# Designing a minibinder for a Moritella viscosa Ig domain protein

The target is the Ig domain protein, group 2 domain protein, from Moritella viscosa.

Target sequence: MRKIIILCSLIILGCNDDSSTKSVEAKDILSIKITHENIAGSPTAKIASDSSLLFNAIAYYKNNSKMDITKEVNWVTSDPAVATVSKTGLAKGITEGITTIMAKYGAIDSNGISLSVTGLPRFH

Starting binder: SPQEYYDLAQRYLAGERRVMAETRYEMENGEATPQLRARYERLQRVYQRHLQIFQEFLQWLQRNQ

Predicted starting complex, target first:
């Protein structure tokens, strides 16, 4: 099957951030956890077609610190026909189905969230 | 309202046709994997079911005009 192209380690700075241009070193990260607001803490989420759901990614480091890396990770959907996910972690439902949302940074993969996109409801 | 439902259903069907067309294009002009074919077949089943739901609405609308 097709391999994902090796992710460039370059941080893309689309906006001028005066807090610092710290590069996030993947080797210092122990885990990445993604979250969403649909059902707090749930490994599942549900949205309608054409609706959106925002995901956040939190890196946990060996020194017990954590950092929001939502805009630094590579957001992935297992089935883009079911739902897409933007560079900022915004998922958008496309067609009825189930897809897995994950964040990837270097060699580290996050947990997966099962995103269900609901179909056309019946009238009545 | 029935008008709002009609518009919603048309958006669902149109989006599904677009995604099916994009998926078919990738199969015909790229790597046609078993996973991609299964995706296409699933999309077809979803589309047909939604088309049937929409047709039932149109029949209801015709009876209730």
């Amino acid at each position: 099957m097709r391999k994902i192209i090796i992710l460039c380690s370059l941080i893309i700075l689309g906006c001028n951030d005066d807090s610092s241009t710290k590069s996030v070193e993947a080797k210092d990260i122990l885990s990445i956890k993604i979250t969403h607001e649909n059902i707090a803490g749930s490994p599942t989420a549900k949205i309608a077609s054409d609706s959106s759901l925002l995901f956040n990614a939190i890196a946990y480091y060996k020194n017990n610190s954590k950092m929001d890396i939502t805009k630094e990770v590579n957001w992935v959907t297992s089935d883009p026909a079911v739902a897409t996910v933007s560079k900022t972690g915004l998922a958008k439902g496309i067609t009825e189905g189930i897809t897995t949302i994950m964040a990837k940074y270097g060699a580290i993969d996050s947990n997966g969230i099962s995103l269900s996109v609901t179909g056309l409801p019946r009238f009545h | 309202s029935p008008q709002e439902y009609y518009d919603l259903a048309q958006r669902y069907l149109a989006g599904e046709r677009r995604v099916m067309a994009e998926t078919r294009y990738e199969m015909e002009n790229g790597e046609a994997t078993p996973q991609l074919r299964a995706r296409y077949e699933r999309l077809q089943r979803v589309y047909q079911r939604h088309l049937q739901i929409f047709q039932e609405f149109l029949q209801w609308l015709q009876r209730n005009q």

All structures and outcomes here are computed by structure prediction rather than measured.

## The helices and the target's tail

Would A9→L/Y12→P/E31→Q/E56→A change how the starting design, our first incumbent, binds? Binder A9 and Y12 rest on target L120, E56 pairs with target R122, and E31 has no steady partner. Yes, predicted binding is far weaker. No reliable pose emerges, perhaps because proline disrupts the first helix.

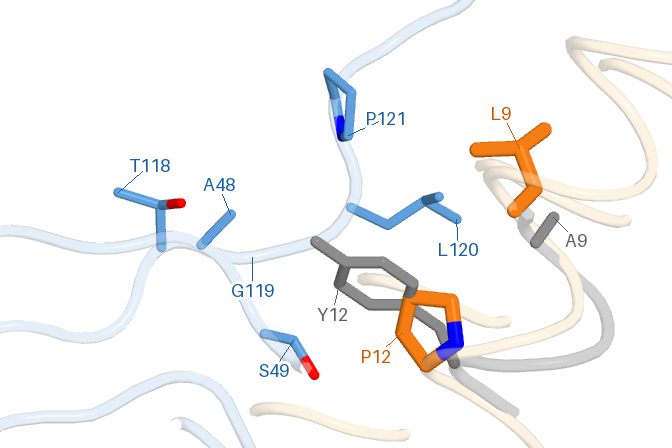
Y12→P and A9→L near target S49, G119 and L120, with old side chains gray, new ones orange and target residues blue. Only one of the repeated predictions is pictured each time, with dashes for its possible hydrogen bonds; the description keeps to bonds found in a majority of the models.

Were the binder to carry Y5→H/Y12→K/L43→V/I53→V, how would it fare? Y5, Y12 and I53 surround target L120, while L43 touches target A81 and T95. Likely far worse than the incumbent. The pose is uncertain, and smaller or more polar side chains probably cover the target's nonpolar surface poorly.

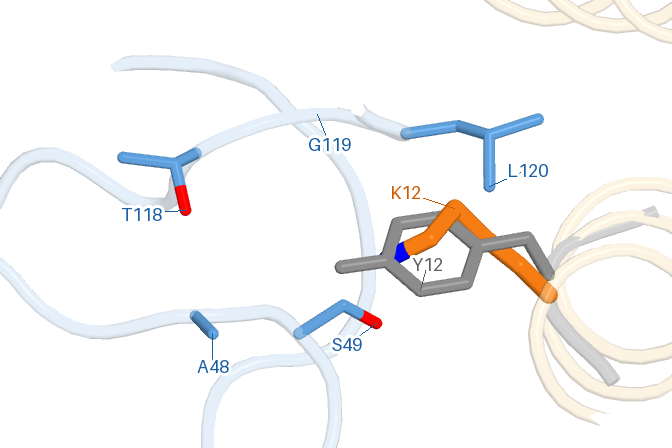
Y12→K near target S49, G119 and L120.

Does E31→Y/Q35→F/R42→I leave binding unchanged? Of these, only R42 holds a steady contact, a salt bridge to target D79. No, predicted binding drops sharply. The binder cannot be placed with confidence, plausibly because isoleucine offers the aspartate no positive charge.

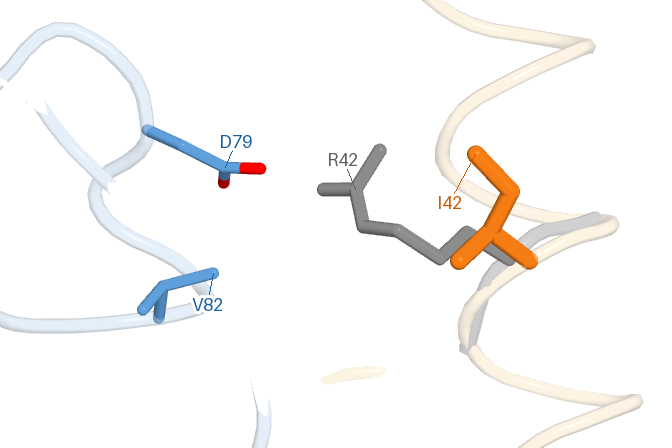
R42→I near target D79 and V82.

## Around target I94 and L120

Would V19→L/I53→Y/Q59→R make the binder hold any differently? V19 touches target A81 and I94, I53 lies against target L120 and R122, and Q59 has no steady partner. Yes, it is predicted to bind more strongly and becomes the incumbent. L19 trades target A81 for D50 and K92, Y53 adds target P121, and R59 stays unengaged. Binder Y12 also gains hydrogen bonds to target T118. The larger side chains may fill the interface better, though no mutation can be credited alone.

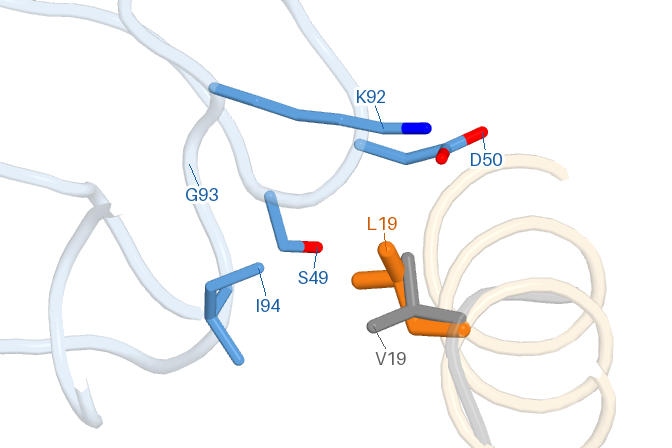
V19→L near target D50, K92 and I94.

How would Y5→L/R18→K/R39→K/Y53→Q fare? Y5 and Y53 lie along the target's tail around L120 and R122, R18 pairs with target D50, and R39 touches target I94. Likely far worse than the incumbent. No dependable pose is found. The lysines preserve charge, so the lost aromatic rings are the more obvious suspects.

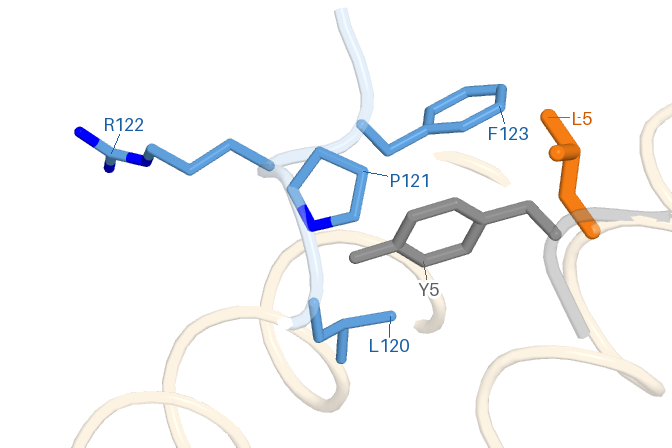
Y5→L near target L120, P121, R122 and F123.

Is binding unaffected by A9→G/L19→R/R49→L/F57→H? A9, L19 and F57 touch target L120, I94 and F123 respectively, and R49 pairs with target E96. No, modelled binding falls steeply. The complex is unresolved, but glycine may loosen the helix, and leucine cannot keep the salt bridge.

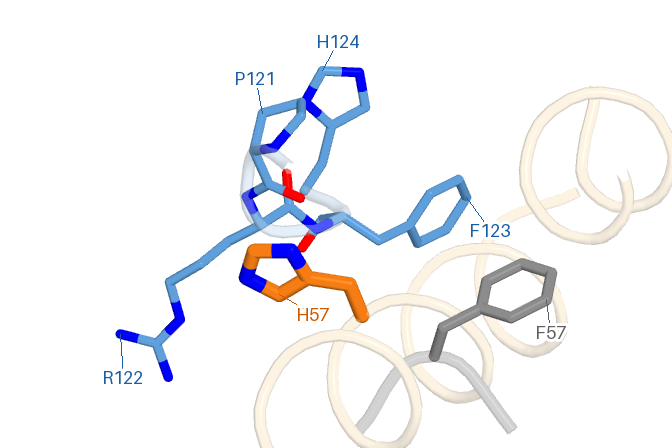
F57→H near target R122 and F123.

Would Y53→Q/F57→I/W60→L alter binding? Y53 covers target L120 through R122, while F57 and W60 meet target F123. Yes, binding is expected to be much weaker. There is no trustworthy pose, which suggests that these smaller side chains cannot replace the broad aromatic face of the second helix.

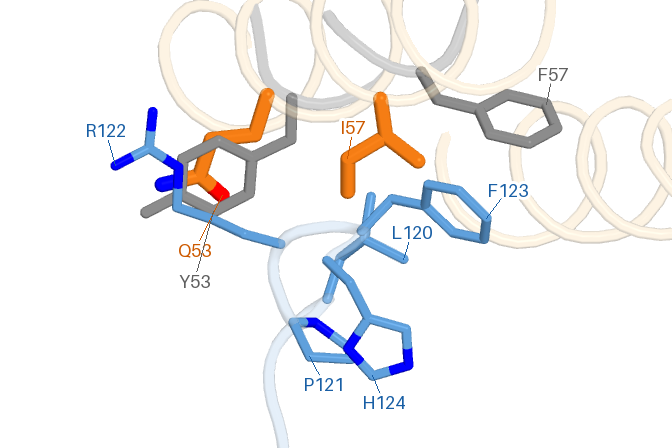
Y53→Q and F57→I near target L120, R122 and F123.

## Around target T95, E96 and R122

With L19→R/V46→L/Y53→K/E56→D, how would the binder do? L19 touches target D50, K92 and I94, V46 touches target T95, and Y53 and E56 both meet target R122. Likely worse than the incumbent. R19 hydrogen-bonds to target T95 and the I94 backbone, L46 shifts to target E96, and K53 bonds to the target's L120 backbone. However, K53 loses target P121, and D56, probably too short, loses the salt bridge. The new hydrogen bonds apparently do not compensate.

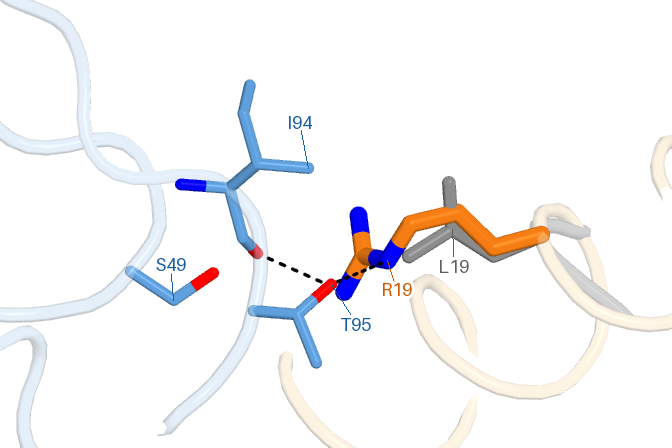
L19→R near target I94 and T95.

Does L19→Y/R42→H/H50→F/E56→Q leave binding as it is? L19 touches target I94, R42 and E56 pair with target D79 and R122, and H50 hydrogen-bonds to target E96 and the L120 backbone. No, computed binding goes down greatly. Y19 gains a hydrogen bond to target D50, but both salt bridges vanish, and F50 keeps its packing without hydrogen bonds. Losing these polar links probably outweighs the gain.

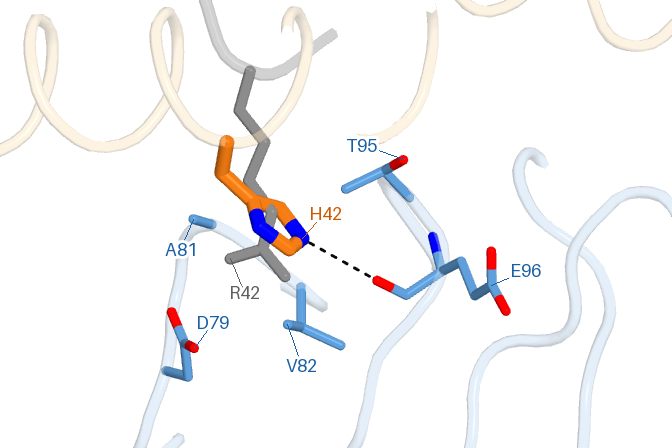
R42→H near target D79, T95 and E96.

Would L19→Y/R49→N/H50→N/F57→I bind any differently? L19 sits against target I94, R49 and H50 both engage target E96, and F57 meets target F123. Yes, far more weakly, by prediction. The binder's position is uncertain, possibly because the short, neutral asparagines hold the glutamate poorly.

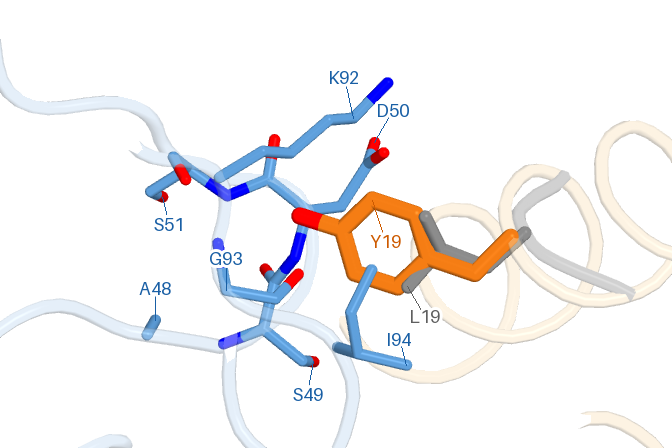
L19→Y near target D50, K92 and I94.

Were E16→L/R39→A/E56→R introduced, what would follow? E16 grazes target S49, R39 touches target I94, and E56 pairs with target R122. The variant likely fares far worse than the incumbent. No clear pose forms, and the charge reversal at 56 could turn attraction into repulsion.

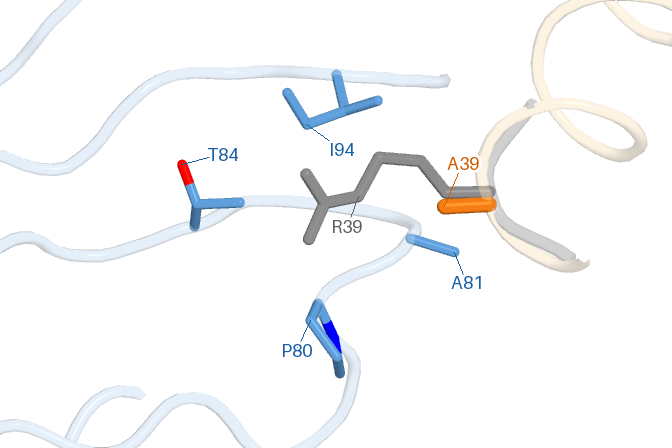
R39→A near target A81 and I94.

## The tail and the neighboring loops

Does binding stay the same with L8→M/E16→F/Y53→F? L8 and Y53 lie against target L120 and P121, and E16 only brushes target S49. No, predicted binding declines drastically. No firm pose appears, and the old contacts do not explain the loss: Y53 has no evident hydrogen bond to give up.

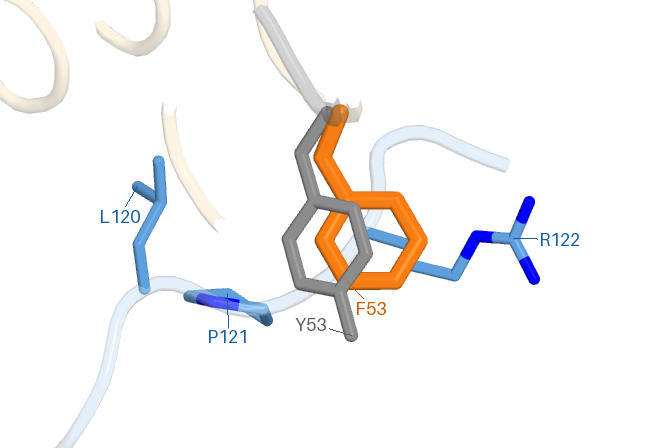
Y53→F near target L120, P121 and R122.

Would Y5→K/L19→R/V46→F/R49→K shift binding? Y5 packs along the target's tail and hydrogen-bonds to its P121 backbone, while L19, V46 and R49 meet target I94, T95 and E96 respectively. Yes, modelled binding is far weaker. The arrangement is unsettled. As with histidine and leucine at 5, lysine may fail to match tyrosine's packing and hydrogen bond.

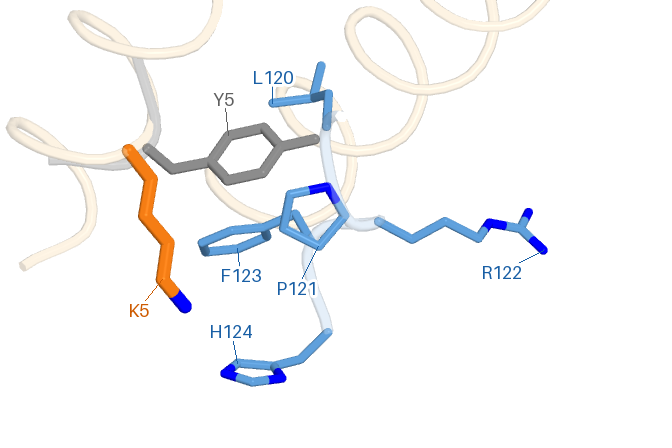
Y5→K near target P121, R122 and F123.

How would a binder carrying P2→M/Y12→F/L19→A/R49→I compare? P2 skims target F123, Y12 hydrogen-bonds to target T118, L19 touches target I94, and R49 pairs with target E96. Likely far worse than the incumbent. No convincing pose results, and the missing hydroxyl, bulk and charge could each contribute.

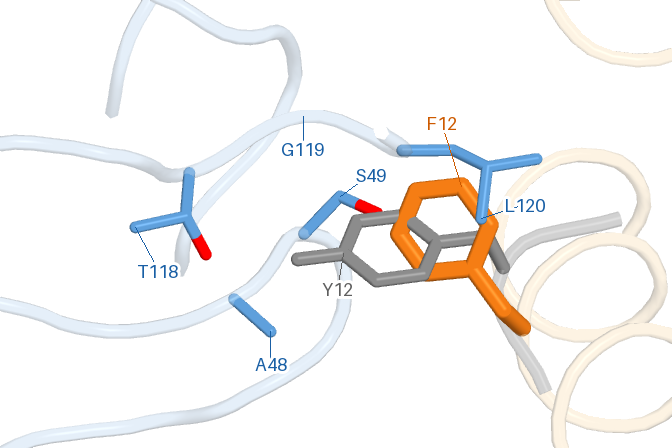
Y12→F near target T118, G119 and L120.

Does L8→V/A9→Y/R42→M leave binding untouched? L8 and A9 flank target L120, while R42 pairs with target D79 and hydrogen-bonds to target T95 and the E96 backbone. No, expected binding falls heavily. The pose is unreliable. Tyrosine may crowd the space that alanine fits, and methionine cannot supply arginine's polar links.

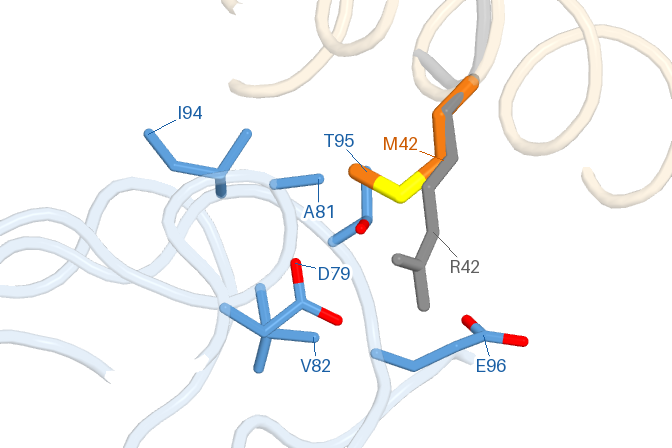
R42→M near target D79, T95 and E96.

Would D7→N/G15→R/R17→Q/E26→R change the binder's hold? G15 lies just within reach of target D50, and the others have no steady partner. Yes, predicted binding is stronger, and this variant becomes the incumbent. R15 forms a salt bridge with target D50, lies against target I94 and hydrogen-bonds to its backbone. Binder R11 also pairs with target D50, while Y12 loses its bonds to target T118. As the only mutated residue making steady contact, R15 is the likeliest contributor, though it is not tested alone.

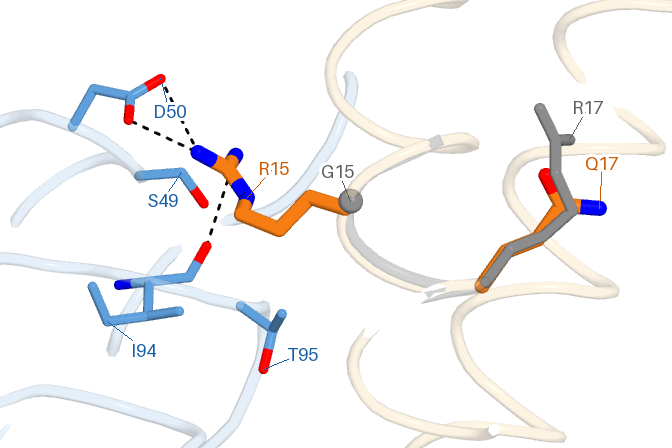
G15→R and R17→Q near target D50 and I94.

## The whole interface

This incumbent is the best design overall, with a confidently modelled interface and far better predicted binding than the start. It carries V19→L/I53→Y/Q59→R and D7→N/G15→R/R17→Q/E26→R.

Final binder: SPQEYYNLAQRYLAREQRLMAETRYRMENGEATPQLRARYERLQRVYQRHLQYFQEFLRWLQRNQ

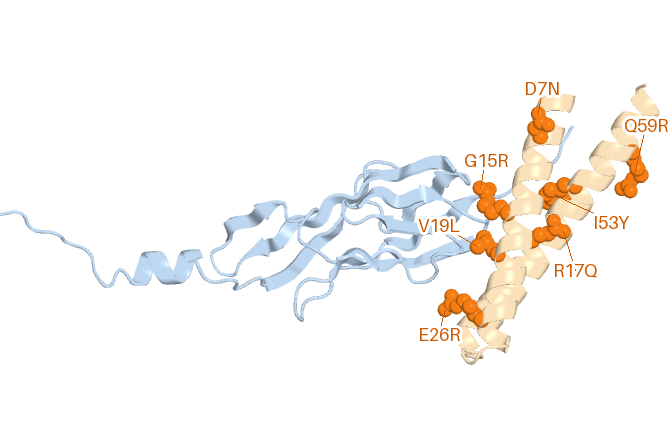
The final complex, with the target pale blue, the binder pale orange and side chains that differ from the start as orange spheres.

The predictions favor a nonpolar, largely aromatic cradle for the target's tail from L120 to F123: binder Y5, L8, Y12, Y53, F57 and W60, with a small alanine at 9. Binder Y5 and H50 add hydrogen bonds to the tail's backbone.

They also favor long, complementary charges around that cradle. Binder R11 and R15 meet target D50, R39 and R42 meet target D79, R49 joins H50 at target E96, and E56 meets target R122. Binder L19 is carried forward but makes no steady contact in the final model, and hydrogen bonds to target T118 appear dispensable.

The predictions argue against stripping aromatic rings, shortening or neutralizing salt-bridge partners, reversing the charge at 56, and putting proline or glycine into the first helix. Because every variant combines mutations, these preferences are inferences from groups of changes.